# A Minibinder on Sigma-70 Region 4, Mutation by Mutation

An arginine gives this site its character: its charge calls for an acidic partner, while the rest of its long side chain can lie against something greasy. It belongs to region 4 of sigma-70 from *Sphingopyxis*, the target here, and sigma factors typically use this region to recognize the promoter's −35 element. Every effect on binding described below, like every structure, was computed by a prediction model and not measured at the bench.

Target sequence: MRRRDLSKVSDEDAERRMRIALSKMSARQGDILFAIRFDKTPFDELAARHGITVEEVTEDFARALGIWSRCLHARLPWLVWPWL

Starting minibinder sequence: SIADELKDRFKKVRKEKDDILEEYKNNGVSEKKYNQAKLAFKLVSDVYEDAIDDFLEENIDTMSDEELEDVFESILEEFKDQFKDILEFIILQ

Computed backbone of the complex, before any changes:
């Protein structure tokens, strides 16, 4: 497979995809996803921050990660697919 | 059938990743981290199993086997990438 030409994927497209992903998450899911993925915040700290269990933090992280990955990596107009 | 073949491929990859989590458990990963990773992986696996089932149900009659396989491989690579994130953000950090 030829290497995809990244110059054809604009920063605007990436921002649009991120906004779509965030619109599909709760505010709590989004906070948890970004805190873990980008700030490496401990799960216990997030549990305390949101008044939930570590298990609930883990569930939110896993669901948000799925939404995030599918929205950013979609190659077809399946961003409108129901499973997203 | 192609649908059964693709579902079986997913199940094999899921088992391979489960085996990797067991290896981490057996090599000193704390019970807390192991339980968190197993929970996250179960949830991710269930989402991707449902996504694959829905994809096949919607497209089996309208896509060629080659098209079905191409989309499936993309879905499978996303699943593998999410497992890598589970390792990185739960097990390894």

That arginine is the target's Arg37. In the starting design, binder Asp85 formed a salt bridge with it, and binder Phe89 lay against it and the neighboring Ile36 and Phe61. Both binder residues sit on helix 3, as does Ile90, which touched the target's Phe43. Helix 2 supplied the other half of the interface: Lys32 paired with the target's Asp44, Gln36 met Val54, and Leu39 and Leu43 covered a patch around Thr58, Glu59 and Ala62. Each variant below was compared with the current lead, the best design up to that point. Where the model could not place a variant confidently, there are no new contacts to interpret.

## Val71Ile/Phe89Glu

This variant changed two helix 3 residues, Val71 to Ile and Phe89 to Glu, and was predicted to weaken binding, so the starting design remained the current lead. Val71 had no steady contact with the target, whereas Phe89 covered the target's Ile36, Arg37 and Phe61. The variant was not confidently placed. Glutamate could in principle attract Arg37, but it probably cannot replace an aromatic ring beside Ile36 and Phe61. The pairing leaves each mutation's share open.

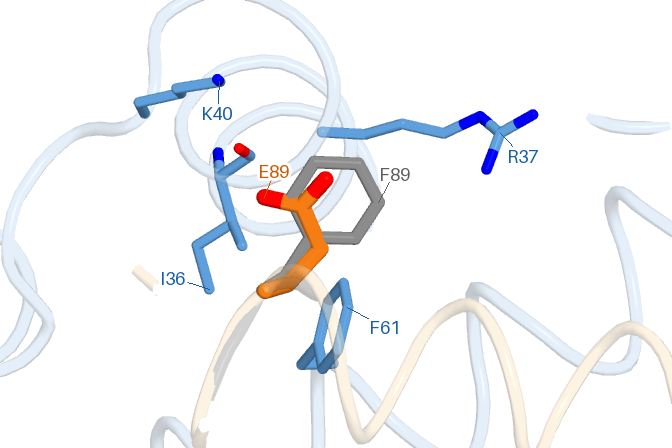
Phe89Glu, with the old side chain in gray, the new one in orange and the target's Ile36, Arg37, Lys40 and Phe61 in blue; the variant is laid onto the earlier design's pose. Only one of the repeated predictions is pictured each time, with dashes for its possible hydrogen bonds; the description keeps to bonds found in a majority of the models.

## Lys32Phe/Gln36Ser/Asp85Glu

Here Lys32 became Phe and Gln36 became Ser on helix 2, while Asp85 became Glu on helix 3. The variant ranked far lower than the current lead, which was kept. Before the change, Lys32 and Asp85 held salt bridges with the target's Asp44 and Arg37, and Gln36 rested on Val54. None of these could be traced afterward, because the model found no reliable placement. Phenylalanine carries no charge to offer Asp44, a plausible part of the loss, but the three mutations cannot be separated.

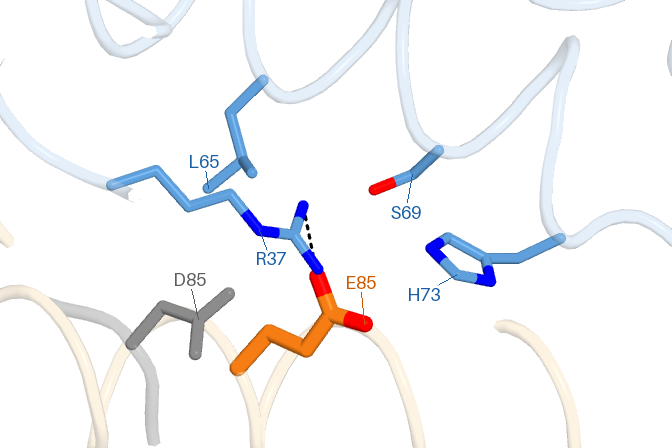
Asp85Glu beside the target's Arg37, Leu65, Ser69 and His73.

## Leu43Val/Ile75Met

Leu43 on helix 2 was shortened to Val, and Ile75 on helix 3 became Met. The variant was superior by the score and became the current lead. Val43 kept the contacts with the target's Glu59 and Ala62 and added Arg63, while Met75 only grazed Arg70. Elsewhere, binder Tyr48 now lay against Arg70, and binder Glu78 formed a salt bridge with it. The new charge pairing may have helped, though the contacts do not show which mutation brought it about.

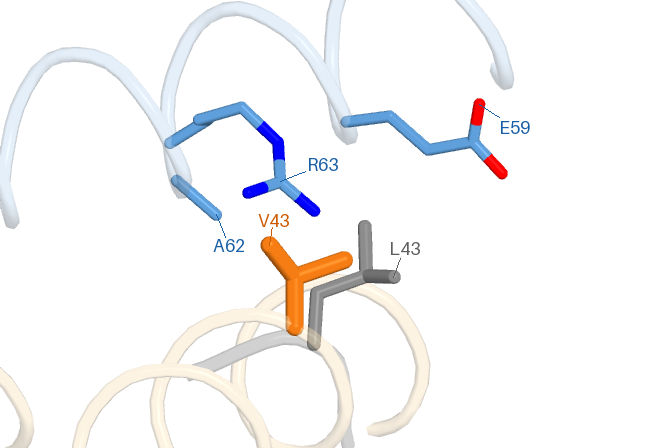
Leu43Val facing the target's Glu59, Ala62 and Arg63.

## Ala40Val/Glu78Asp/Gln82Asp

Three residues changed: Ala40 to Val on helix 2, and Glu78 and Gln82, both to Asp, on helix 3. Together they were predicted to be very harmful, and the current lead stood. Glu78 had bridged to the target's Arg70 and touched His73; Gln82 had met Leu65 and Ser69, with its side chain hydrogen-bonded to the backbone of Gly66. Confident placement was lost. Aspartate is shorter than either residue it replaced, so it may not have reached the same partners, but Ala40Val could also have contributed.

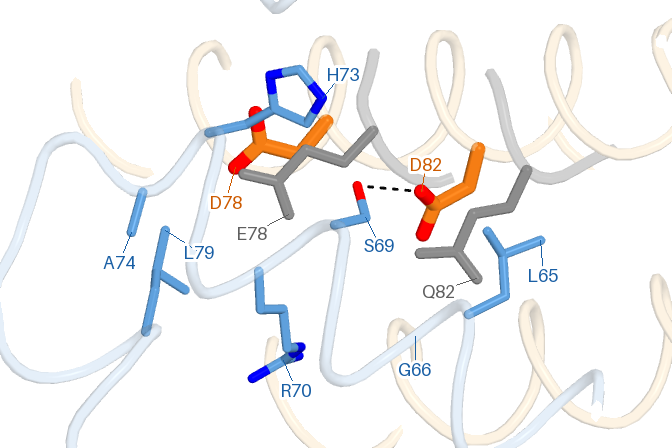
Glu78Asp and Gln82Asp near target residues including Leu65, Gly66, Ser69, Arg70 and His73.

## Leu39His/Asp54Asn

On helix 2, Leu39 became His and Asp54 became Asn. This variant was expected to reduce affinity and was not carried forward. Leu39 had covered the target's Glu55, Thr58 and Glu59; His39 kept the two glutamates but lost Thr58. Position 54 had no steady contact before or after. The salt bridges from binder Lys32 to Asp44 and from binder Glu78 to Arg70 also disappeared. A more polar side chain at position 39 probably made a poorer greasy contact, although Asp54Asn was not tested apart from it.

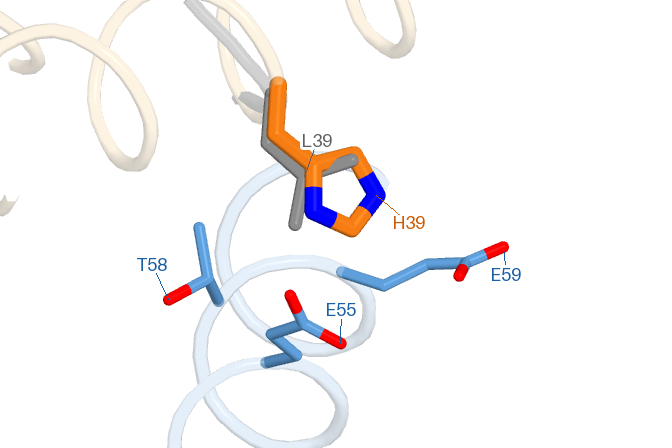
Leu39His against the target's Glu55, Thr58 and Glu59.

## Asp70Glu/Ile90Lys/Gln93Met

Asp70 became Glu and Ile90 became Lys on helix 3, and Gln93 in the end loop became Met. By the score the variant was greatly inferior, leaving the current lead in place. Previously Asp70 paired with the target's Arg75, Ile90 sat against Phe43, and Gln93 made only slight contact with Lys40. No dependable arrangement replaced these. Lysine puts a charge where isoleucine had offered a purely greasy surface to Phe43, a possible reason for the drop, but the group of three isolates nothing.

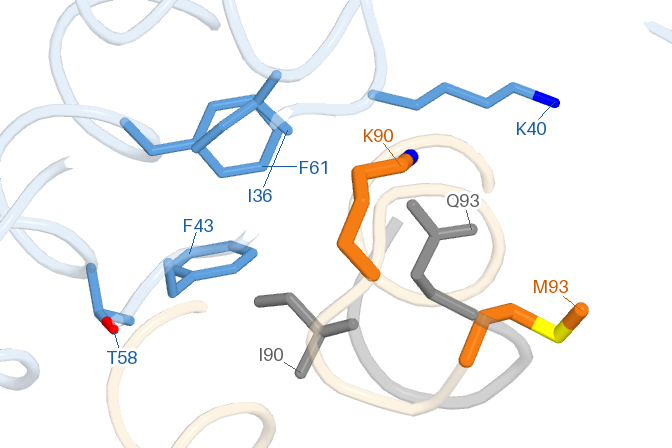
Ile90Lys and Gln93Met near the target's Ile36, Lys40, Phe43, Thr58 and Phe61, with the variant laid onto the earlier design's pose.

## Ala40Met/Val71Met

Two methionines were introduced, at Ala40 on helix 2 and Val71 on helix 3. The variant was predicted to weaken binding severely, and the current lead did not change. This time the model did place the binder. Met40 gained contact with the target's Phe61 and Ala62, and Met71 reached Trp78. Yet binder Val43 lost Glu59, Gln36 exchanged Val54 for Phe43, and the Asp70 salt bridge with Arg75 was gone. The added bulk may have displaced neighbors that already fitted; more contact at the mutated positions did not bring a better score.

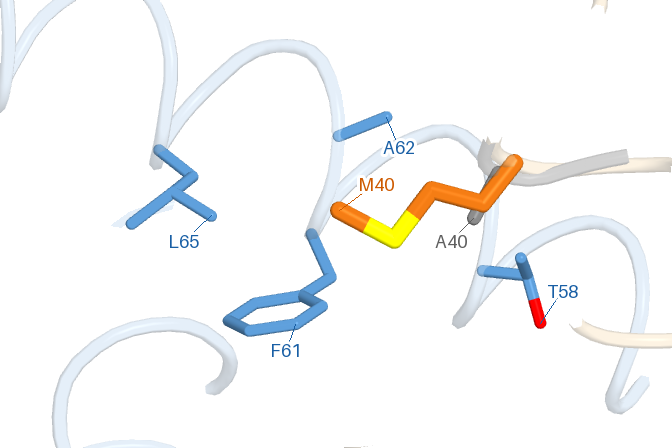
Ala40Met beside the target's Thr58, Phe61, Ala62 and Leu65.

## Leu39Lys

This single mutation on helix 2 was predicted to be very harmful, so Leu39 was retained. The leucine had touched the target's Glu55, Thr58 and Glu59, and Lys39 kept only Glu55. Contacts farther away went too: binder Gln36 with Val54, and binder Tyr48 and Glu78 with Arg70. With nothing else altered, the loss belongs to this substitution. Despite the acidic neighbors, a charged chain seems unable to stand in for leucine's greasy one.

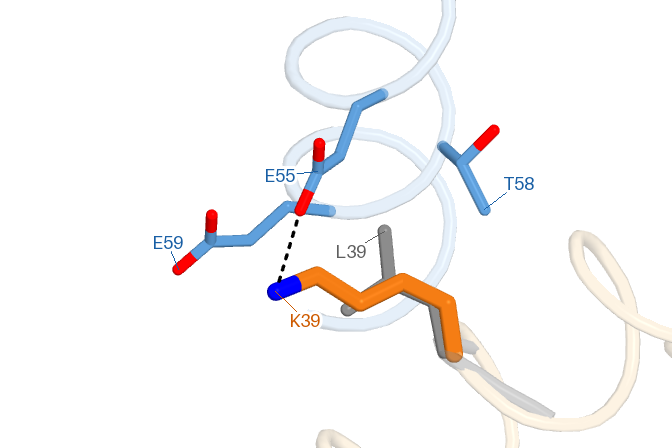
Leu39Lys facing the target's Glu55, Thr58 and Glu59.

## Gln36Met/Ala51Val/Val71Trp

Gln36 became Met and Ala51 became Val on helix 2, and Val71 became Trp on helix 3. The variant ranked far below the current lead, which carried on unchanged. Gln36 had rested on the target's Val54 and hydrogen-bonded to Thr58. Met36 held Val54 and added Phe43 but lost the hydrogen bond, which its side chain is not suited to make. Neither Val51 nor Trp71 found a steady partner. That lost polar contact may explain part of the fall; the rest is unresolved.

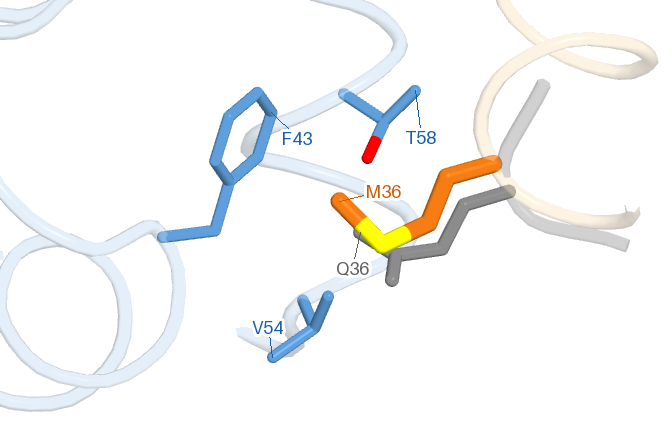
Gln36Met near the target's Phe43, Val54 and Thr58.

## Phe89Gln

Changing only Phe89 on helix 3 to Gln was expected to reduce affinity drastically, and the phenylalanine stayed in the current lead. It had covered the target's Ile36, Arg37 and Phe61; with glutamine there, the model lost its confident placement. Because the mutation stood alone, the effect can be assigned to it. Glutamine is polar and lacks an aromatic ring, so it likely makes a weak partner for Ile36 and Phe61.

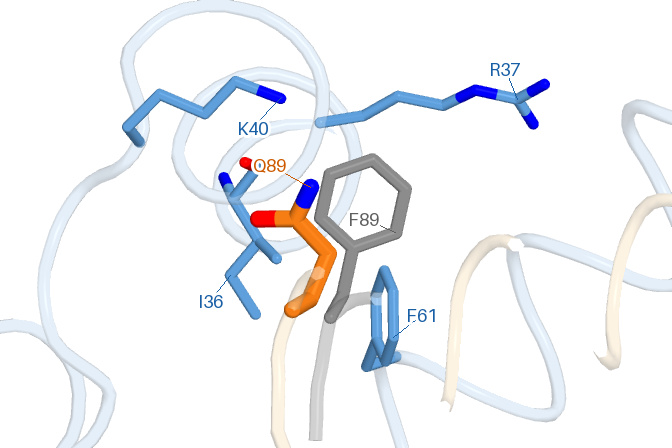
Phe89Gln beside the target's Ile36, Arg37, Lys40 and Phe61.

## Val43Glu/Glu67Asp/Phe89Gln

Val43 on helix 2 became Glu, while on helix 3 Glu67 became Asp and Phe89 became Gln. The combination was far inferior by the score and was set aside. Val43 had touched the target's Glu59, Ala62 and Arg63, Glu67 had no steady contact, and Phe89 covered its usual patch. No trustworthy interface remained. Phe89Gln had been just as damaging alone, which could account for this result by itself, so the variant says little about the other two mutations.

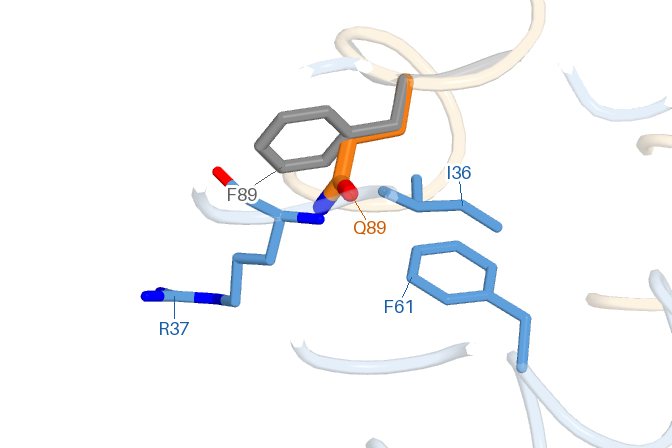
Phe89Gln near the target's Ile36, Arg37 and Phe61, with the variant laid onto the earlier design's pose.

## Ala40Leu/Val71Thr

Ala40 on helix 2 became Leu and Val71 on helix 3 became Thr. The pair was predicted to be strongly harmful and was not adopted. Ala40 had made light contact with the target's Thr58 and Ala62, and Val71 had only grazed Arg75. The variant could not be placed with confidence. Leucine is considerably larger than alanine, and there may be little room for it beside Thr58 and Ala62, but the threonine may also have mattered.

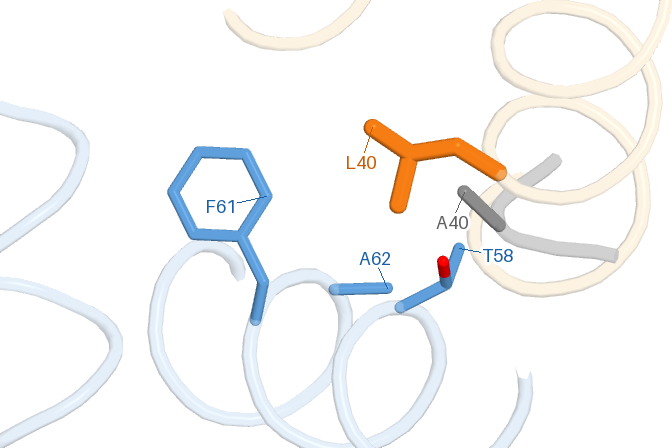
Ala40Leu beside the target's Thr58, Phe61 and Ala62.

## Glu78Pro

One helix 3 residue, Glu78, became Pro. The variant was predicted to strengthen binding and took over as the current lead. The salt bridge with the target's Arg70 and the contact with His73 gave way to contacts with Ser69 and Arg70. The whole binder also shifted, bringing its Tyr48, Ala51 and Met75 against Trp83, while Gln36 lost Val54 and Asp70 lost Arg75. Proline usually disfavors the interior of a helix, so the gain is surprising; the new contacts with Trp83 may have compensated.

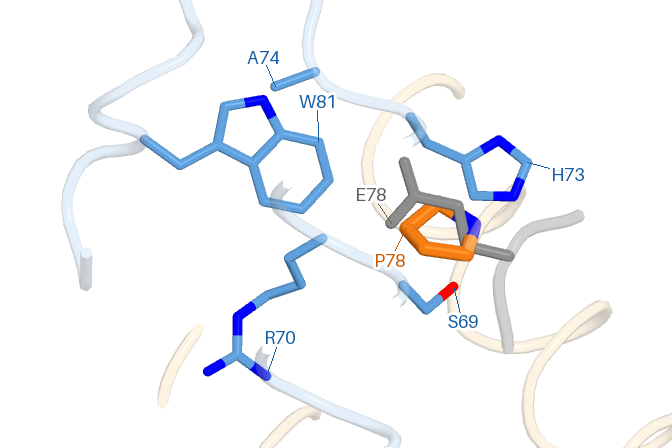
Glu78Pro near the target's Ser69, Arg70, His73, Ala74 and Trp81.

## Pro78Glu/Gln82Ala/Phe89Leu

All three changes were on helix 3: Pro78 back to Glu, Gln82 to Ala, and Phe89 to Leu. The variant ranked higher and became the current lead. Glu78 recovered its salt bridge with the target's Arg70 and its contact with His73. Ala82 barely reached Leu65, but Leu89 kept Ile36, Arg37 and Phe61 and added Lys40. Binder Tyr48 exchanged Trp83 for a hydrogen bond with Ser69. Leucine preserves the greasy character that glutamine lacked, a likely reason position 89 tolerated it, though the gain belongs to the set.

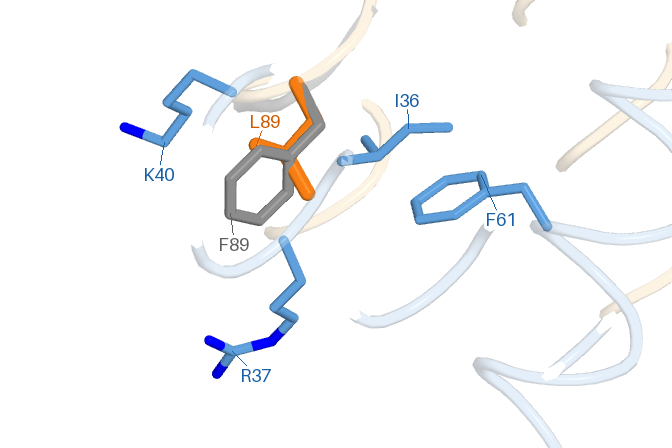
Phe89Leu against the target's Ile36, Arg37, Lys40 and Phe61.

## Ala40Met/Leu89Gln/Leu92Ile

Ala40 on helix 2 became Met, Leu89 on helix 3 became Gln, and Leu92 in the end loop became Ile. The variant was expected to reduce affinity greatly, so the current lead held. Leu89 had covered the target's Ile36, Arg37, Lys40 and Phe61, Ala40 had lightly touched Thr58 and Ala62, and Leu92 had no steady partner. No confident placement came back. Glutamine's polarity again looks ill-suited to position 89, although Met40 may have added to the damage.

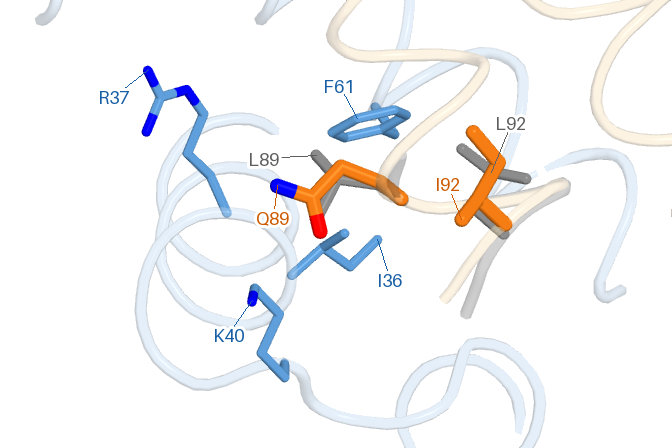
Leu89Gln and Leu92Ile near the target's Ile36, Arg37, Lys40 and Phe61, with the variant laid onto the earlier design's pose.

## Gln36Leu/Ala40Lys/Gln93Arg

Gln36 became Leu and Ala40 became Lys on helix 2, and Gln93 in the end loop became Arg. By the score this variant was much worse, and it was dropped. Gln36 had hydrogen-bonded to the target's Thr58, Ala40 had brushed Thr58 and Ala62, and Gln93 had lightly touched Lys40. The model settled on no clear interface. Arginine near Lys40 sets like charges close together, one possible cost among several that cannot be told apart.

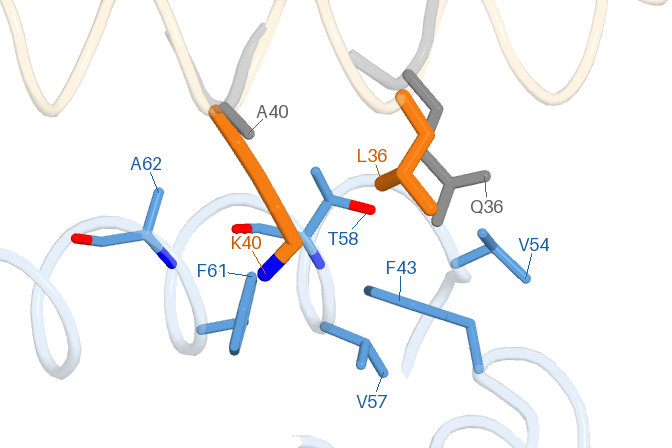
Ala40Lys and Gln36Leu near target residues including Phe43, Val54, Thr58, Phe61 and Ala62, with the variant laid onto the earlier design's pose.

## Val43Leu/Ala51Val/Lys80Ile

On helix 2, Val43 returned to Leu and Ala51 became Val; on helix 3, Lys80 became Ile. The variant was predicted to enhance affinity and became the current lead. Leu43 touched the target's Thr58 and Glu59, Val51 stayed against Arg70, and Ile80 had no steady contact. The binder shifted, and its Val44 gained Phe61 and Leu65 while Val47 gained Ala62. Leu39 lost Thr58 and Glu59, and Gln36 lost its hydrogen bond. The broader greasy contact along helix 2 may underlie the gain, which no single mutation can claim.

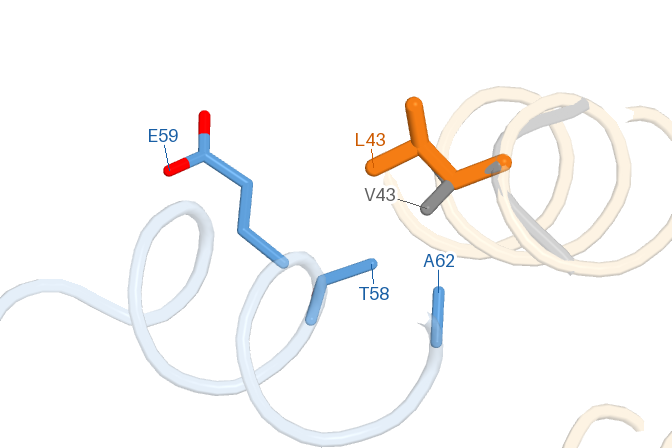
Val43Leu beside the target's Thr58, Glu59 and Ala62, with the old binder laid onto the new pose.

## The Best Design

That last variant finished as the best design, ranked far above the start. It differs from the starting sequence by Ala51Val, Ile75Met, Lys80Ile, Gln82Ala and Phe89Leu.

Final minibinder sequence: SIADELKDRFKKVRKEKDDILEEYKNNGVSEKKYNQAKLAFKLVSDVYEDVIDDFLEENIDTMSDEELEDVFESMLEEFIDAFKDILELIILQ

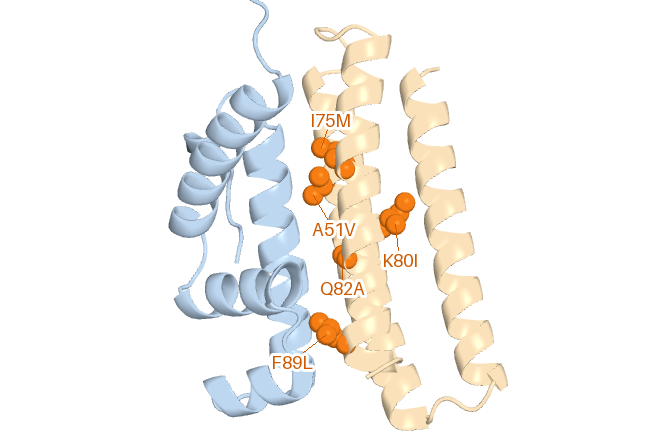
The whole final complex, with the target in pale blue, the binder in pale orange and the side chains that differ from the start as orange spheres.

## What This Target Wants from a Binder

The predictions favor a greasy side chain at binder position 89, against the target's Ile36 and its neighbors. Phenylalanine and leucine both served there; glutamine alone was very harmful, and glutamate appeared in a losing pair. Position 39 also favors leucine: lysine alone was very harmful, and histidine lost alongside another mutation. On helix 2, Leu43, Val44 and Val47 extend the greasy surface over Thr58, Phe61, Ala62 and Leu65, and position 43 accepted either valine or leucine within winning combinations.

Charge has its place at the edges. In the final model, binder Asp85 pairs with the target's Arg37 and Lys40, and binder Asp54 pairs with Arg70. Glu78 hydrogen-bonds to Ser69 and His73, yet proline alone at that position also improved an earlier lead, so glutamate is favored there but not strictly required.

The predictions advise against enlarging Ala40: valine, methionine, leucine and lysine all lost, though always with other mutations. Replacements at Gln36 and Val71 also lost every time, again only in company, so keeping both is a cautious choice and not a proven rule.